Client: The target is a polymerase beta nucleotidyltransferase domain-containing protein from Bacteroidota.

Target sequence: MSIAISKYKKRLDAIFRRHKVQRAYLFGSSLRKDFNKNSDLDFLIKFHDSLKDPVEKGEMWWNLHDSLRDLFRREVDLITENSLKNPYFIEELEENKKLIYGS

Starting minibinder: NSLEKGLSPEEERQAAIVRTFINNIPDDSESVEIFAAGVGINASDRVVEIAIELAKEKLKEVKDPEKRKMLKFLIKLLLKIRKEREEARANQ

The two are predicted to dock like this:
């Protein structure tokens, strides 16, 4: 079973736009062959560069996470590009991520 | 888990967000600051207490020095939020 993001595209685009997301990817278990109804959704995002204040980022991050959980009715892992430090994980993501919003 | 008894549906959602973040705590202090700011703005007092307890419990398990450093930093930020809220109530 795989996640059909196309079903949610309009609502998902509105959610990302409302939370000042510049781009978003699915990665990890979200893209695996063994993905199922009990699997988490893993999102990697970059906020728009104009969102610099940590307090505003915290509000946007929290509300975005909550909105994605509500839309998809499952656990969501939401990480930012700025939080990526491990070079081996970064390399794996470059090969195993799918852009779903923005550029 | 006695802290999770009687949570409203909204508080249950907040606690789930907190649990997921703590279980997957990044080794980046900016990300921890962003999360804590979100807690300060959005989370109920009950959920702040849950976050403190979950972070302390996770710290007992984790051996990775960078993740331990981030959990200690998160606990410091959460305790500050609790103190600020207690002070705000005292001034009403």
């Amino acid at each position: 079973m795989s996640i059909a993001i196309s079903k949610y595209k309009k609502r998902l685009d509105a959610i990302f736009r409302r939370h000042k997301v510049q781009r978003a990817y699915l990665f990890g278990s979200s893209l695996r062959k063994d993905f199922n109804k009990n699997s988490d959704l893993d999102f990697l995002i970059k906020f728009h560069d104009s969102l610099k204040d940590p307090v505003e980022k915290g509000e946007m991050w929290w509300n975005l996470h909550d909105s994605l959980r509500d839309l998809f009715r499952r656990e969501v892992d939401l990480i930012t590009e700025n939080s990526l430090k491990n070079p081996y994980f970064i390399e794996e993501l470059e090969e195993n991520k799918k852009l779903i919003y923005g550029s | 888990n006695s802290l999770e008894k009687g949570l409203s549906p909204e508080e249950e959602r907040q606690a789930a967000i907190v649990r997921t973040f703590i279980n997957n705590i990044p080794d980046d202090s900016e990300s921890v600051e962003i999360f804590a700011a979100g807690v300060g703005i959005n989370a109920s007092d009950r959920v702040v207490e849950i976050a403190i307890e979950l972070a302390k419990e996770k710290l007992k398990e984790v051996k990775d020095p960078e993740k331990r450093k981030m959990l200690k930093f998160l606990i410091k930020l959460l305790l500050k939020i609790r103190k600020e809220r207690e002070e705000a109530r005292a001034n009403q």

Consultant: All the structures and binding effects here come from computation rather than measurement.

Client: The first trial is V18L, at a valine in the binder's first helix that rests on target W62. Is predicted binding enhanced?

Consultant: No, diminished. The variant has no reliable placement on the target. Leucine keeps the hydrophobic character, so its longer shape may be the problem.

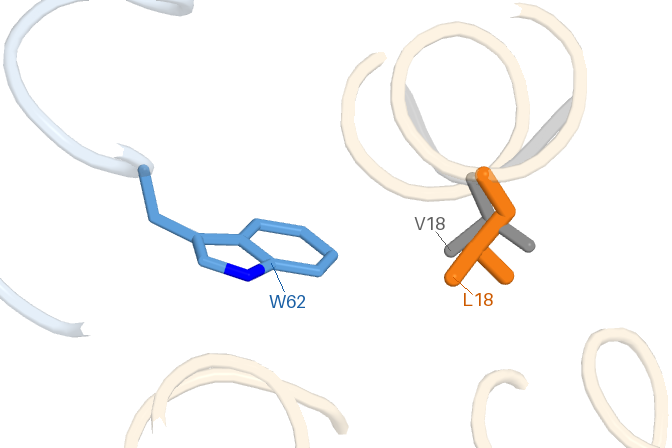
V18L beside target W62, with the old side chain gray, the new one orange and target residues blue. In every panel, a dashed line is a polar contact in that particular model; only those that persist from model to model count as bonds in the text.

Client: Binder R13, in the first helix, only grazes target D66 and R69. Is R13N predicted to be beneficial, detrimental or neutral?

Consultant: Strongly beneficial, and it becomes the incumbent, the design that changes are built on. N13 hydrogen-bonds to both residues. Its amide can donate to aspartate and accept from arginine, whereas R13 probably repels target R69.

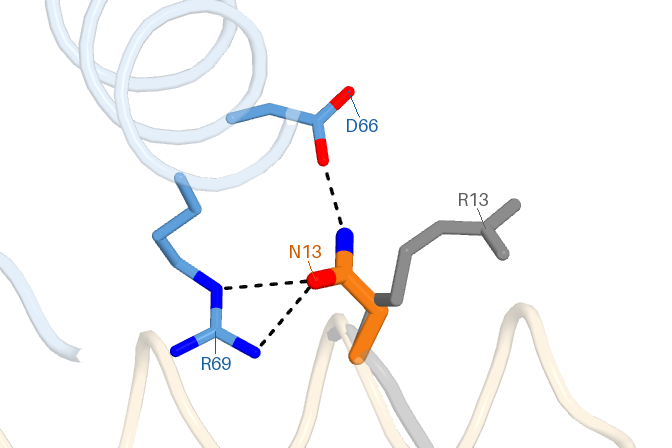
R13N with target D66 and R69.

Client: Binder V39, in the second helix, lies against target W62. How would V39W change the interaction?

Consultant: It would weaken it sharply, by prediction. No convincing complex emerges, perhaps because a second indole ring cannot fit beside W62.

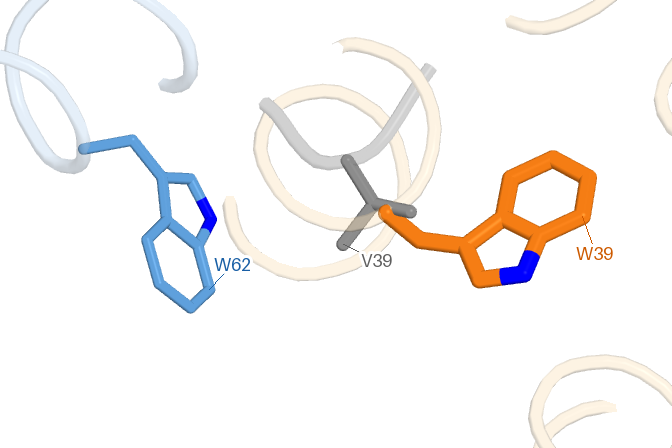
V39W with target W62.

Client: N13L replaces the binder asparagine that bonds to target D66 and R69. Is it a poorer binder than the incumbent?

Consultant: Yes, it is predicted to be much poorer, with no dependable bound position. Leucine is similar in size, but its side chain cannot hydrogen-bond, which suggests that the amide matters.

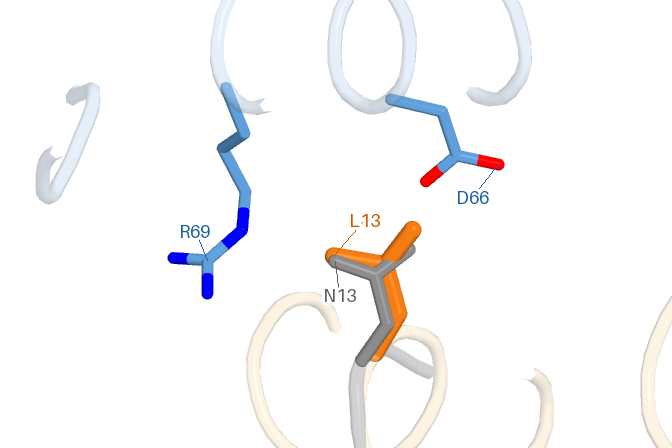
N13L with target D66 and R69.

Client: V39L returns to the second-helix valine on target W62. Is this variant going to bind worse?

Consultant: Yes, it is expected to bind worse. L39 still meets W62, and binder F35 now does too, so the contacts don't explain the loss. The compact valine may simply fit better.

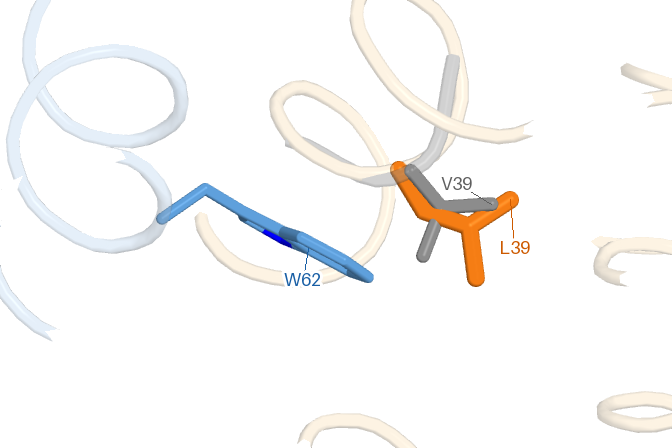
V39L with target W62.

Client: Binder G38, in the second helix, lightly brushes target G58, E59 and W62. With G38D, would binding get stronger?

Consultant: No, predicted binding would weaken greatly instead, and the docking becomes uncertain. Aspartate probably crowds a close approach while bringing negative charge near E59.

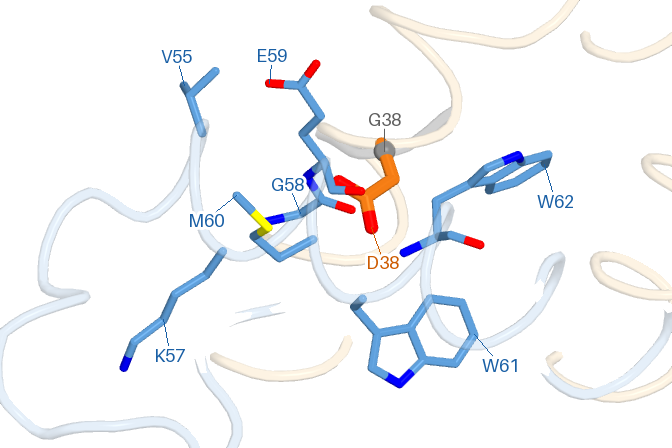
G38D laid onto the earlier design's pose, with target residues including G58, E59 and W62.

Client: In the incumbent, first-helix T20 leans on target H65. Does T20R enhance binding?

Consultant: No, computed binding is essentially unaltered, so the change is not kept. R20 forms salt bridges with target D40 and D77, but the cost of desolvating and ordering a long side chain may cancel their benefit.

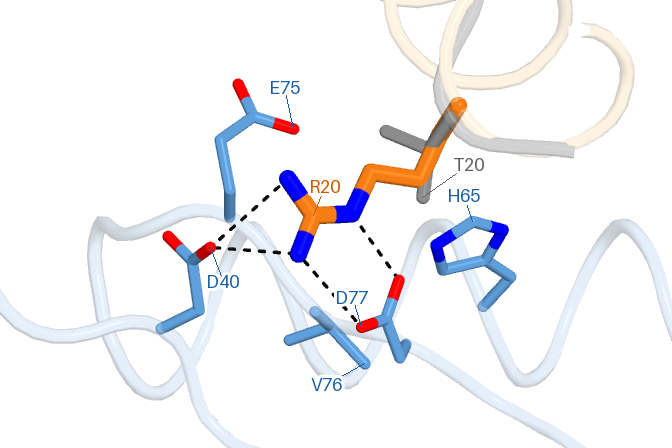
T20R with target D40, H65, E75, V76 and D77.

Client: T20S alters the same threonine on target H65. Which label fits: beneficial, detrimental or neutral?

Consultant: Beneficial, by a large predicted margin, and it joins R13N in the incumbent. S20 hydrogen-bonds to target D77 and the backbone of target V76. Binder N24 also gains a hydrogen bond to D77, while binder P26 and I34 meet target S83 and P54, respectively. Losing the methyl group may let the hydroxyl settle against the target's strand.

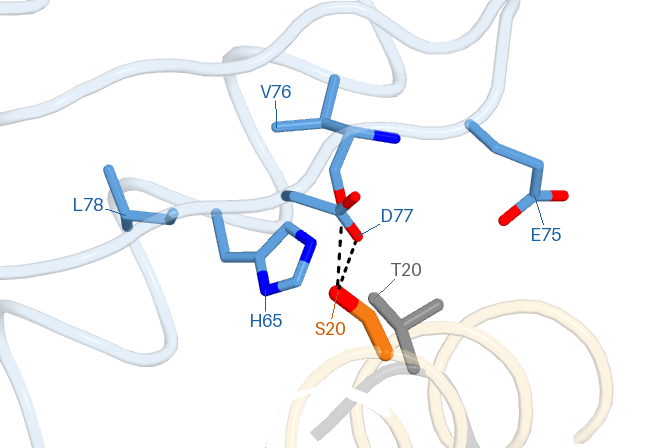
T20S with target H65, E75, V76, D77 and L78.

Client: Binder A16, in the first helix, scarcely reaches target R69 and E75. What would A16H do to the interaction?

Consultant: It would weaken the modelled binding severely, leaving no trustworthy arrangement of the pair. The imidazole ring may need more room than this spot offers.

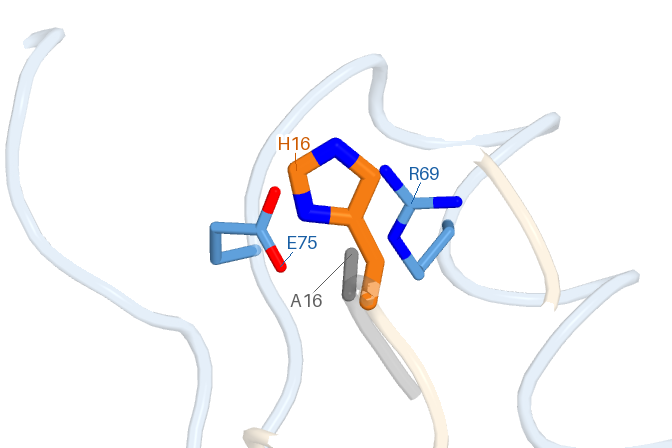
A16H with target R69 and E75.

Client: N13R restores the binder's original arginine in place of the amide bonded to target D66 and R69. Is it a poorer binder than the incumbent?

Consultant: Yes, far poorer in the prediction, and its placement is doubtful. Even with S20 present, the design appears to depend on the hydrogen bonds of N13.

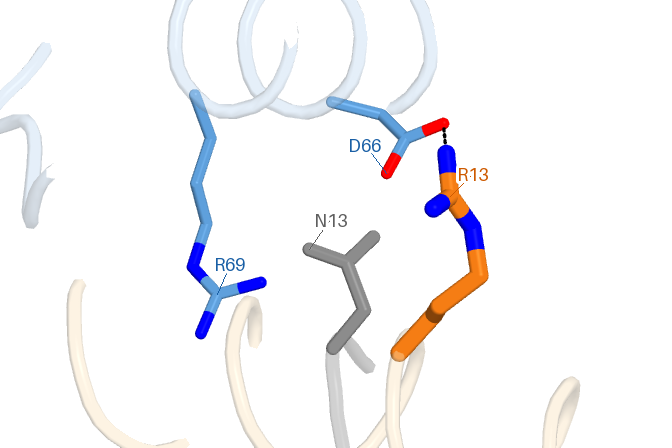
N13R with target D66 and R69.

Client: Binder Q14, in the first helix, sits against target W62. Is Q14L going to bind worse?

Consultant: Yes, it is predicted to bind much worse, with no well-defined complex. Leucine might seem a natural partner for tryptophan, but glutamine's unbranched stem or polar tip may suit this site better.

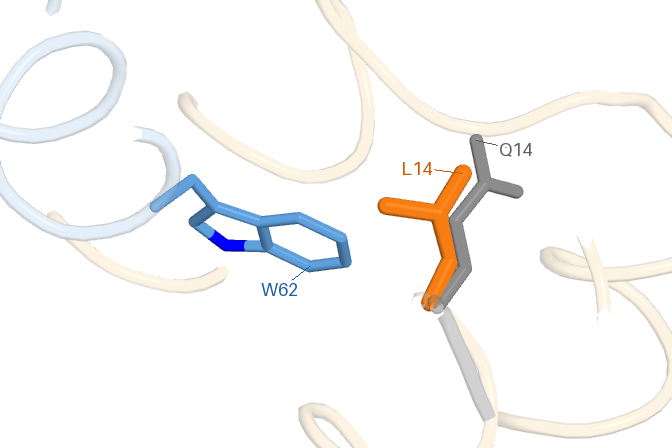
Q14L with target W62.

Client: Binder A37, in the second helix, just skims target P54 and V55. If the binder carried A37R, would binding get stronger?

Consultant: No, it is expected to weaken substantially instead. No clear binding mode appears, plausibly because a long, charged side chain fits badly against these nonpolar residues.

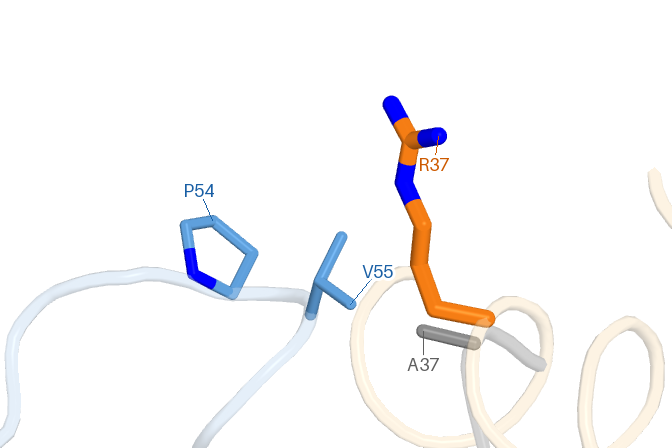
A37R with target P54 and V55.

Client: Binder I41, in the second helix, contacts target E59. Is binding enhanced by I41L?

Consultant: Yes, predicted binding is enhanced, and the incumbent takes on this change. L41 still contacts E59. Elsewhere, binder E30 gains a salt bridge to target K57, and binder F35 loses contact with target W62. Moving the side chain's branch point may let the helix seat more comfortably.

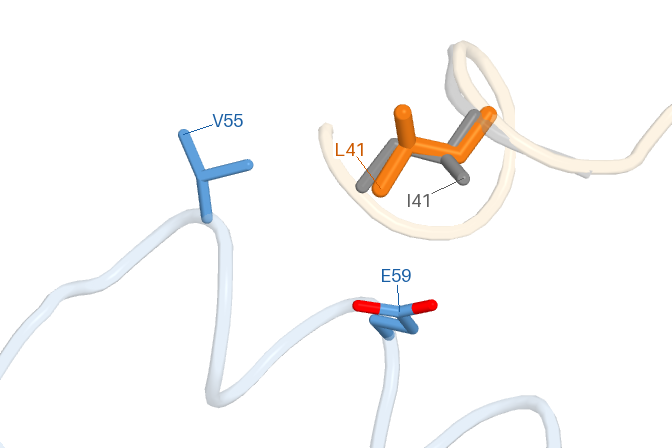
I41L with target V55 and E59.

Client: Binder S2 lies in a loop with no consistent target contact. Would you call S2N beneficial, detrimental or neutral?

Consultant: Neutral, as computed, so the incumbent stands. N2 finds no lasting partner either, probably because it lies away from the interface.

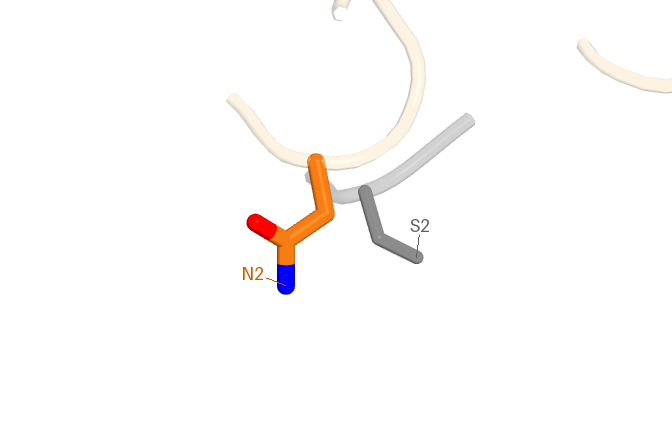
S2N, with no target residue close enough to draw.

Client: Binder E33, in the second helix, also lacks a regular partner on the target. How would E33K change the interaction?

Consultant: It likely wouldn't change the predicted strength, and it is not carried forward. K33 makes no stable contact, while binder D27 loses its contact with target K85 and binder E30 its salt bridge to target K57. Those contacts may contribute little.

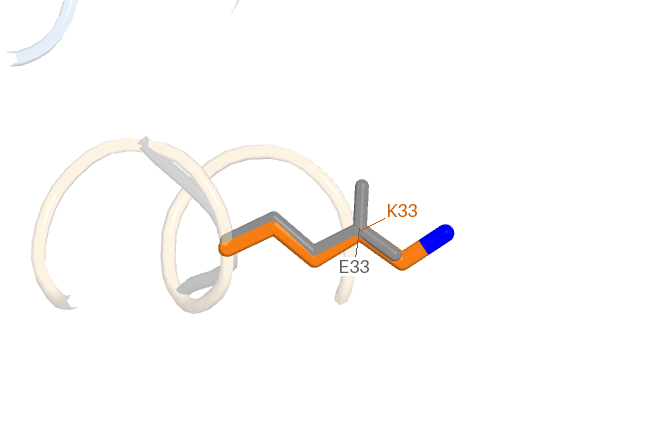
E33K, with no target residue near enough to show.

Client: Binder G40, in the second helix, has no persistent contact with the target. Is the G40A variant a poorer binder than the incumbent?

Consultant: No, it is a better binder by prediction, and it becomes the incumbent. A40 has no persistent contact either, though binder N24 now rests on target I79. The benefit is probably indirect, since alanine stabilizes helices better than glycine does.

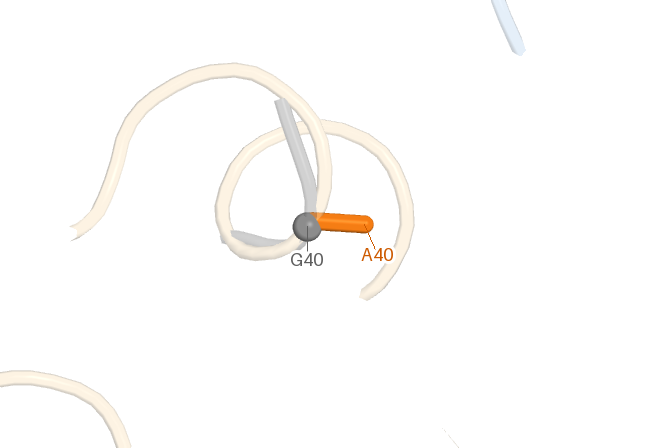
G40A, with no target residue within drawing range.

Client: Which design is best overall?

Consultant: The one carrying R13N, T20S, I41L and G40A. It is predicted to bind far better than the starting design, and its interface is modelled with confidence.

Final sequence: NSLEKGLSPEEENQAAIVRSFINNIPDDSESVEIFAAGVALNASDRVVEIAIELAKEKLKEVKDPEKRKMLKFLIKLLLKIRKEREEARANQ

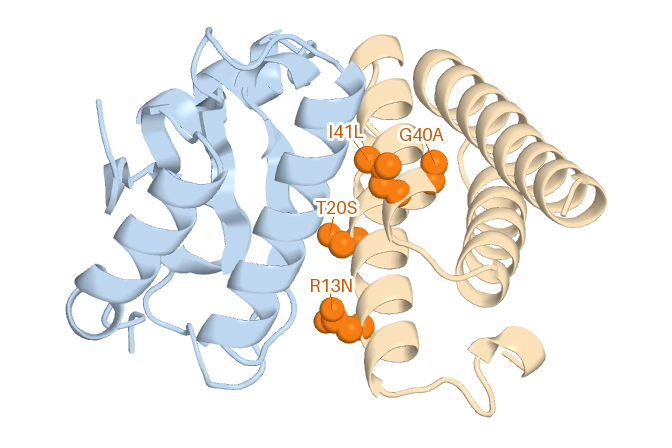
The final complex, with the target pale blue, the binder pale orange and side chains that differ from the start as orange spheres.

Client: What does this target want from a binder?

Consultant: The predictions favor close-fitting cover for target W61 and W62. Binder F21 and F35 lie on W61, binder Q14, V18, V39 and N42 on W62, and binder I17 spans both. Of these, only positions 14, 18 and 39 are varied in the trials, and each prefers its original residue to leucine.

Around that core, they favor small, neutral hydrogen-bonding groups: asparagine at binder position 13 for target D66 and R69, and serine at 20 for target V76 and D77, supported by binder N24. Leucine is preferred at binder position 41, and alanine at 40, probably to steady the helix. Binder D28 forms a salt bridge with target K85, though no trial tests its worth.

The predictions argue against extra bulk at binder positions 16, 18 and 39, large or charged replacements for A37 and G38, and losing the amides at 13 and 14. Here, a residue that hardly contacts the target may still have no room to grow.